Client: What chemical problem does this site on an Actinomycetes N-acetyltransferase pose for an antibody?

Consultant: It mixes helical surface, where glycine and alanine lie among aromatic rings, with loops bearing charges of both signs. A binder has to cover the nonpolar parts while finding partners for the polar groups it takes out of water.

Client: Here is the target: MKSDAKVTDAPGARRYEAHVEGRLAGFATYIRTPEMVAFLHTEVDPEFEGRGVGSSLARHALDEARERGQSVLAACPFIAGWIAHHPEYEDLEYRPRSAVSD

And here is the starting Fv: VH: EVQLVQSGAEVKKPGESLKISCKGSGYTFFANLIGWVRQMPGKGLEWMGDLFLDDSVTDYSEKFKVQVTISADKSISTAYLQWSSLKASDTAMYYCARVIYISDYGASGYLDYWGQGTLVTVSS VL: DIVMTQTPLSLSVTPGQPASISCRSSQSVVNILGNTLLHWYLQKPGQSPQLLIYKASNRASGVPDRFSGSGSGTDFTLKISRVEAEDVGVYYCSQGLQPPATFGQGTKVEIK

The two are predicted to dock like this:
Amino acid sequence: MKSDAKVTDAPGARRYEAHVEGRLAGFATYIRTPEMVAFLHTEVDPEFEGRGVGSSLARHALDEARERGQSVLAACPFIAGWIAHHPEYEDLEYRPRSAVSD
Amino acid sequence: EVQLVQSGAEVKKPGESLKISCKGSGYTFFANLIGWVRQMPGKGLEWMGDLFLDDSVTDYSEKFKVQVTISADKSISTAYLQWSSLKASDTAMYYCARVIYISDYGASGYLDYWGQGTLVTVSS
Amino acid sequence: DIVMTQTPLSLSVTPGQPASISCRSSQSVVNILGNTLLHWYLQKPGQSPQLLIYKASNRASGVPDRFSGSGSGTDFTLKISRVEAEDVGVYYCSQGLQPPATFGQGTKVEIK
């Protein structure tokens, strides 16, 4: 899906931000380690609802996690639901490893 | 206050098309999914599929995948369930509900608010 | 598909008495993150279903504390500590772990 939102990482605020025509339209907050990123909360300004802003946040953030070699924990329902409907991103989801491996 | 308001009851003949609606209010529409559930007369509940509203991507139960179309008009916060050719076996109550997704591989979420239902009767 | 089996299918209860409904899944409904994707709904006569319990033990908003959910793995229980007239209806368990989402057959609760 394509959107007119411009998504950037704001590491000082620990969130991805989506801007539409220079205005902050939404954000997705996270906690990041070298091995993974956990998405905690997603908000879209009501003025920008239905324009794919949240989906643009999810796609950009997950593409970047893949580029960094990080797994993803979707702790917020928006990104969890987005991944469920975009199965090409399921390979990124965090998978705890068993301590007993045979 | 979260509300899901469905279109009214329908009486149809086999072979006719039908599109029923579910209008949401009182919440951030894009932040949720809308799912559809069938309840045949005297029977339990069956998940039909759901729709991710922000980008209109659907996930269907295999049983219903070729029988119905799930869609939305985001500008009026409305989801739709549609048949191109109704059968008598489509006679049922149809509910829409808001889906809250929990992180997992392809799992359905839970349904926290439900519409009032739309009774569809298909008879010759 | 994950089969959800409820027992009993029908239950008559004297007002003020406890009630207990069992739900068994054909396989574990716990995801790899440890979330239990087992939910309970009540459908009162002539009404749409309503969420009671999500993730096995969490009460939905507005649900009285006389309702409680418990269990793990494949065996789950919904308890009503003191049944009231407004609690009549059909109770369904549901799993959300594996598509398609599936529901139990329902347990009809009636007042004696």

Consultant: Numbering runs sequentially along each chain. Binder residues are labelled heavy or light, and all others are the target's. Each design is compared with the template, meaning the best one so far. However believable they look, the structures and binding effects are all predicted, not measured.

Client: What does heavy Y101N do?

Consultant: That design ranks worse. In the template, this CDR-H3 tyrosine lies against target A80, G81, A84 and H85 along a helix. The variant cannot be placed reliably, but asparagine is probably too small and polar to cover the same patch.

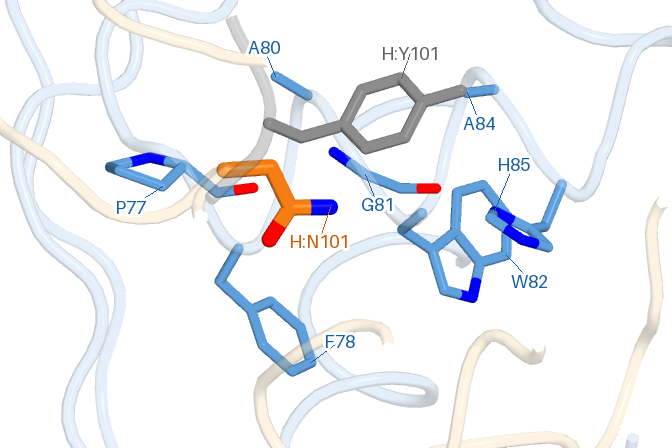
Heavy Y101N laid onto the template's pose near target A80, G81, A84 and H85, with the old side chain gray, the new one orange and target residues blue. Only one of the repeated predictions is pictured each time, with dashes for its possible hydrogen bonds; some don't hold up in repeat predictions, and the text doesn't count them.

Client: And heavy Y101F?

Consultant: It is predicted to bind more weakly. Phenylalanine keeps a ring to offer the helix and gives up only the hydroxyl, which suggests that the hydroxyl matters. The contacts don't say why: the tyrosine shows no hydrogen bond to the target, and the variant's placement is uncertain.

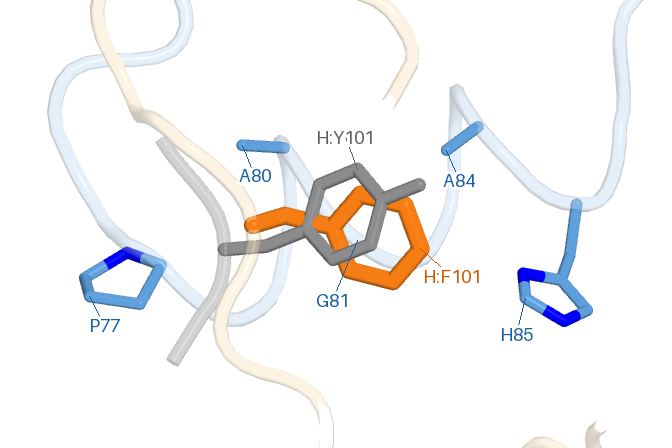
Heavy Y101F beside target P77, A80, G81, A84 and H85.

Client: What about heavy G106V, further along that loop?

Consultant: It ranks about the same, so the template stays. The glycine grazes target E90, and the valine only grazes E93. Elsewhere, heavy F30 trades target E49 for T42 and E43. The extra bulk seems tolerated at this edge, with little to press against.

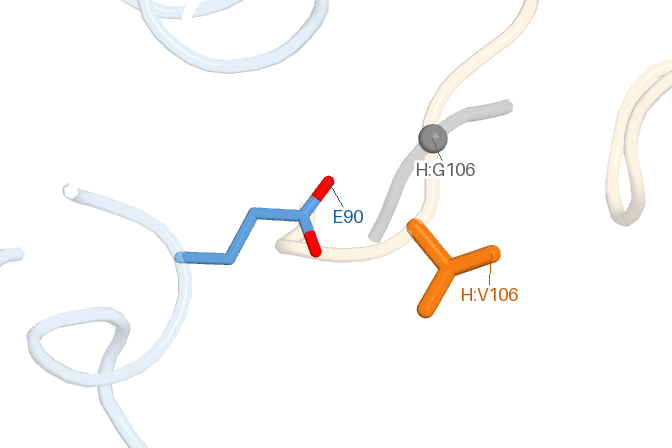
Heavy G106V with target E90.

Client: How does heavy Y105Q fare?

Consultant: It is expected to be a weaker binder. This CDR-H3 tyrosine rests against target E93 and R95 and hydrogen-bonds to R95. Glutamine can hydrogen-bond too, but lacks the broad ring. Without a dependable structure, I can't tell which contacts survive.

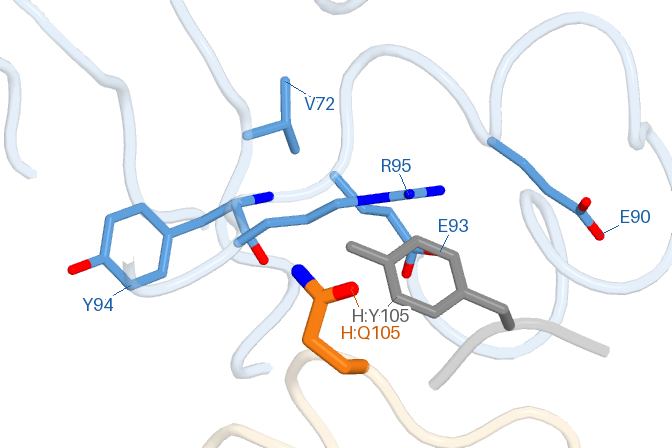
Heavy Y105Q laid onto the template's pose near target E93, Y94 and R95.

Client: In CDR-H2, what comes of heavy V57P?

Consultant: The design ranks worse. The valine sits against target H85 and H86, where a helix gives way to a loop. Proline restricts the backbone and removes its amide hydrogen, so it may distort CDR-H2, though the model is too uncertain to show that.

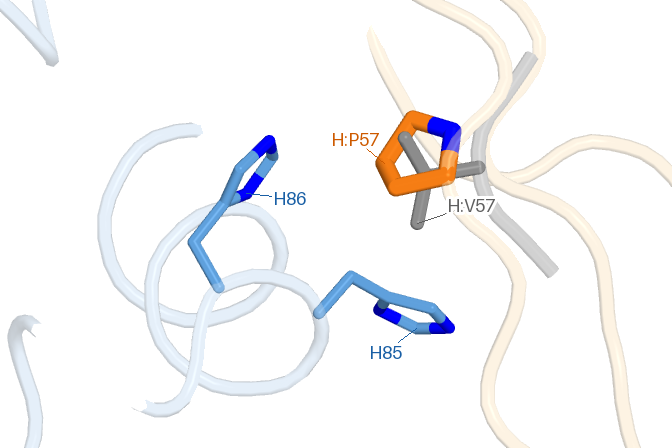
Heavy V57P next to target H85 and H86.

Client: And heavy V57T?

Consultant: Weaker binding is predicted here too, again without a trustworthy placement. Threonine has nearly valine's shape, with a hydroxyl replacing one methyl. Together, the two swaps suggest that the spot beside those histidines prefers a nonpolar side chain on an ordinary backbone.

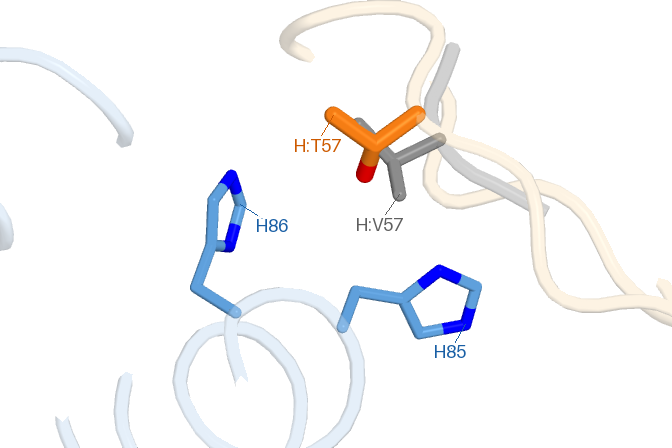
Heavy V57T next to target H85 and H86.

Client: What happens with heavy F52H?

Consultant: It is predicted to bind more weakly. The CDR-H2 phenylalanine nestles among target F78, G81, W82 and H85, three rings around a glycine. Where histidine would sit is unresolved, but a smaller, more polar ring plausibly fills that space less well.

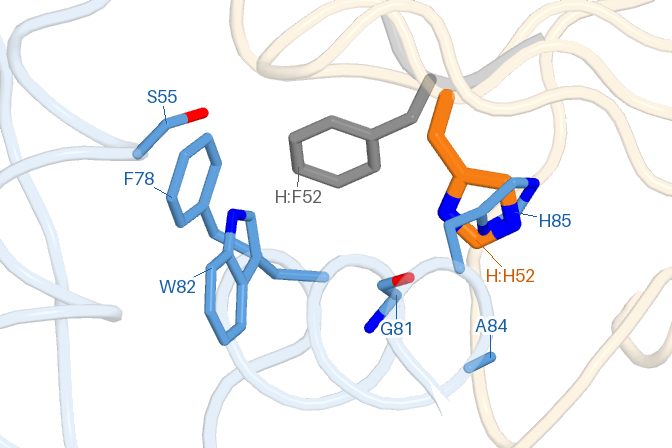
Heavy F52H laid onto the template's pose among target F78, G81, W82 and H85.

Client: Back in CDR-H3, what about heavy D104S?

Consultant: This design ranks better and becomes the template. The aspartate only skims target E93, a like charge. Serine hydrogen-bonds to E93 and fits against A80 and I83, so it probably relieves repulsion and lets the loop settle closer. Elsewhere, the backbones of heavy F29 and heavy F30 gain hydrogen bonds to target E49, and heavy D54 meets target G54, while light I32 loses target R95.

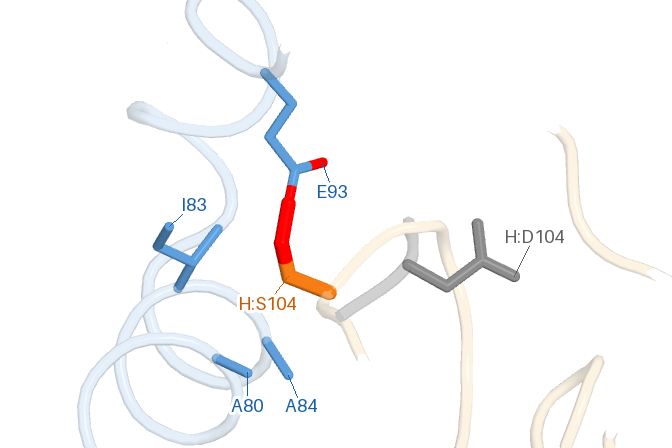
Heavy D104S with target A80, I83, A84 and E93.

Client: On that template, what does heavy Y105R do?

Consultant: Predicted binding is essentially unchanged, and the swap is not kept. The tyrosine now lies against target E93 and Y94 and hydrogen-bonds to the Y94 backbone. Arginine instead bonds to E93 through its own backbone, with no salt bridge. Light I32 regains target R95, while heavy D54 loses a hydrogen bond to the target G54 backbone. The gains and losses may simply cancel.

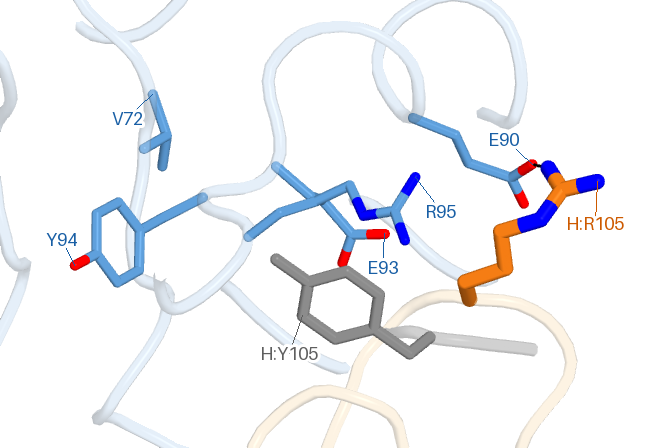
Heavy Y105R near target E90, E93, Y94 and R95.

Client: And heavy Y101K?

Consultant: That ranks far worse. The tyrosine still covers target A80, G81, A84 and H85, whereas the lysine design has no reliable placement. A flexible, charged chain is presumably a poor substitute for a flat ring on this largely nonpolar stretch.

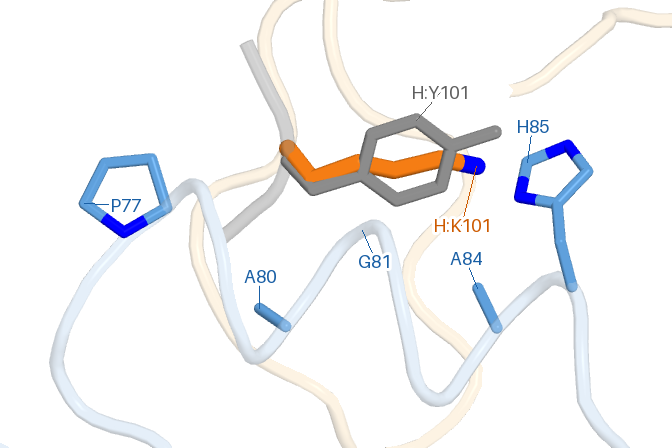
Heavy Y101K beside target A80, G81, A84 and H85.

Client: What about light P99K, in CDR-L3?

Consultant: It is predicted to bind far more tightly, and joins heavy D104S in the template. The proline has no consistent contact with the target. Lysine just reaches target A84, and light I32 recovers its contact with R95. A84 lies near a helix's C-terminal end, where exposed carbonyls can favor a positive charge, and removing proline may also relax the loop. Both are inferences, since such light contacts don't explain so large a gain.

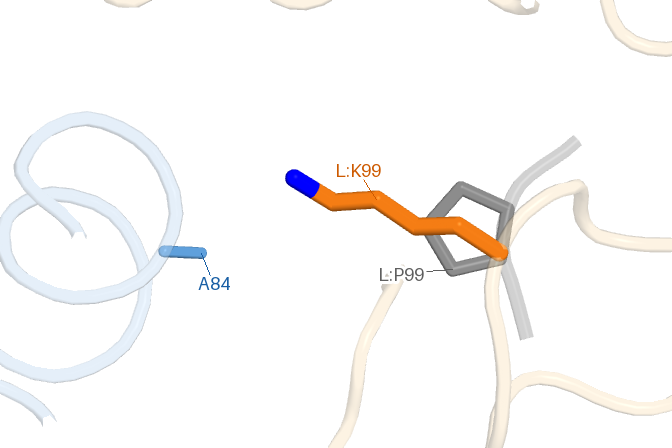
Light P99K with target A84.

Client: How does heavy Y101F do on this template?

Consultant: It ranks worse, as it does on the starting one. Here the phenylalanine can be placed: it keeps target G81, A84 and H85 but loses A80. That suggests the hydroxyl extends the ring's reach or helps position it along the helix.

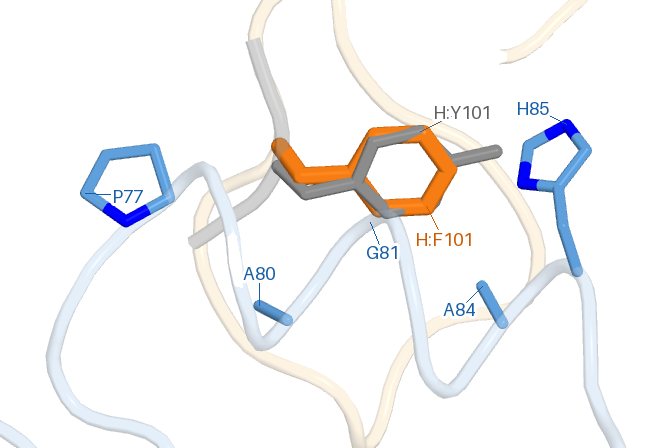
Heavy Y101F near target P77, A80, G81, A84 and H85.

Client: And heavy L33T, in CDR-H1?

Consultant: This design is expected to be a stronger binder, so the swap is carried forward. Leucine and threonine both merely brush target H85, and the gain in contact is on the other chain, where light L33 meets target Y94. A smaller side chain might help neighboring loops settle, but the local contacts offer no explanation.

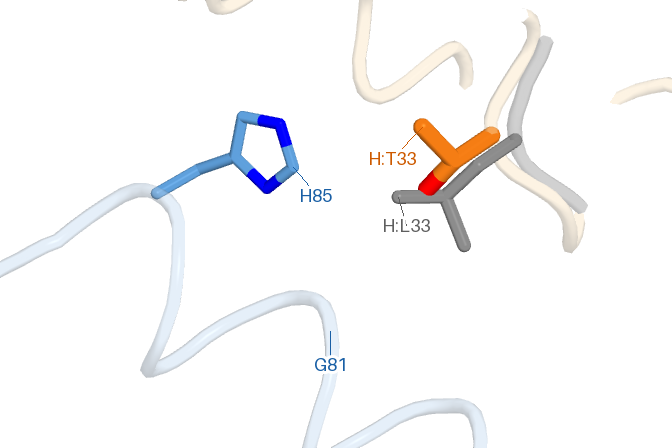
Heavy L33T near target G81 and H85.

Client: What comes of heavy Y105P?

Consultant: It is predicted to bind more weakly. The tyrosine touches target E93 and Y94, bonds to E93 through its own backbone, and also bonds to the Y94 backbone. Proline, with neither an amide hydrogen nor an aromatic ring, keeps only the packing against E93. Heavy S104 loses its bond to E93 too, and heavy K74 leaves target G50. Light I32 shifts from target R95 to Y94 and light K99 settles against A84, apparently without making up the loss.

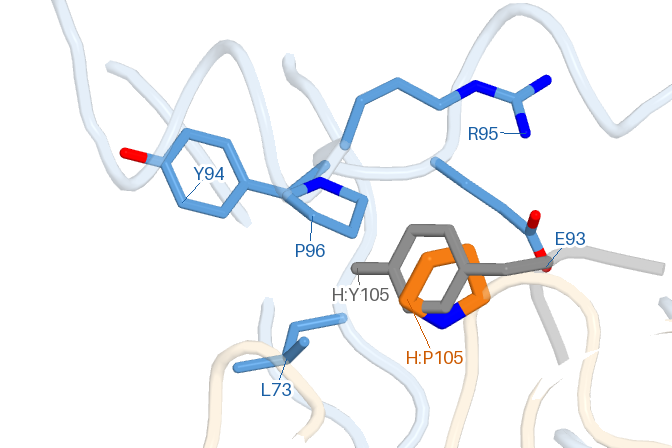
Heavy Y105P with target L73, E93, Y94, R95 and P96.

Client: What does heavy D55E do?

Consultant: The design ranks far worse. This CDR-H2 aspartate hydrogen-bonds to target S55, W82 and H86. Glutamate keeps the bonds to W82 and H86, touches M1 and adds a salt bridge with R59, but loses the bond to S55. Also gone are the bond from heavy S104 to target E93 and the contacts of heavy D54 with G54 and light L33 with Y94. The extra methylene probably shifts the fit across the interface, costing more than the salt bridge returns.

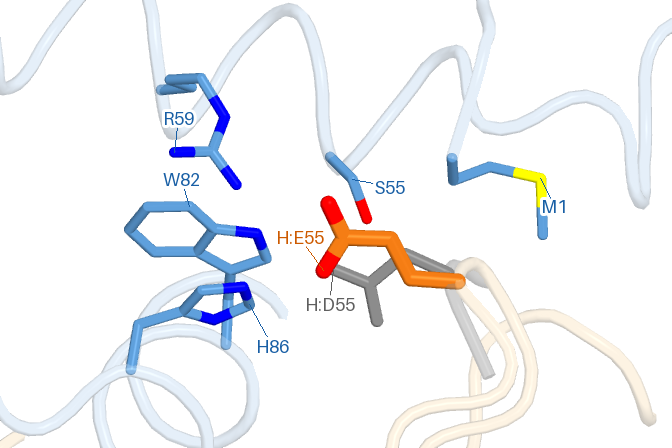
Heavy D55E among target M1, S55, R59, W82 and H86.

Client: Which design is best overall?

Consultant: The one combining heavy L33T, heavy D104S and light P99K. It ranks far better than the start, and its interface is modelled with confidence. In that model, light K99 hydrogen-bonds to the backbone of target A84, which fits the helix-end idea.

Its sequence is: VH: EVQLVQSGAEVKKPGESLKISCKGSGYTFFANTIGWVRQMPGKGLEWMGDLFLDDSVTDYSEKFKVQVTISADKSISTAYLQWSSLKASDTAMYYCARVIYISSYGASGYLDYWGQGTLVTVSS VL: DIVMTQTPLSLSVTPGQPASISCRSSQSVVNILGNTLLHWYLQKPGQSPQLLIYKASNRASGVPDRFSGSGSGTDFTLKISRVEAEDVGVYYCSQGLQKPATFGQGTKVEIK

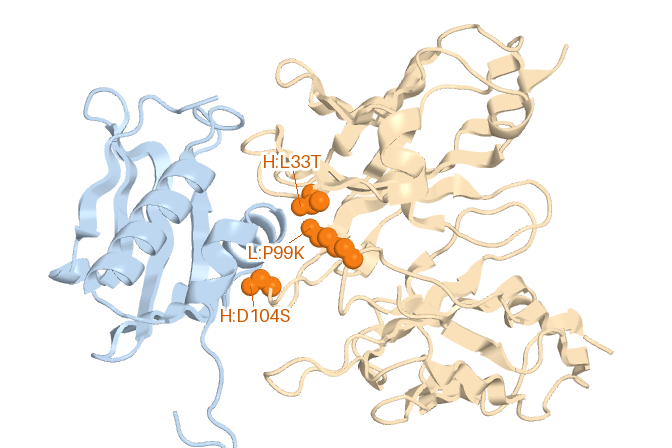
The whole final complex, with the target pale blue, the binder pale orange and the side chains that differ from the start as orange spheres.

Client: So what does this target want from a binder?

Consultant: The predictions favor aromatic cover for the helix around target G81, with phenylalanine at heavy 52 and tyrosine at heavy 101, flanked by nonpolar heavy V57. Next to that, they favor a short acid at heavy 55, bonding to target S55, W82 and H86. Heavy D50 and heavy D54 add hydrogen bonds, and light I32 and light L33 cover the loop around target P96, though no swap tests those four.

Toward target E93, they favor small, neutral serine at heavy 104, and tyrosine or arginine at heavy 105 over glutamine or proline. They also prefer lysine at light 99, near target A84, and threonine at heavy 33. The things to avoid, on these predictions, are an acid at heavy 104, a longer acid at heavy 55, proline at heavy 57 or 105, added polarity at heavy 52 or 57, and giving up either the ring or the hydroxyl of heavy Y101.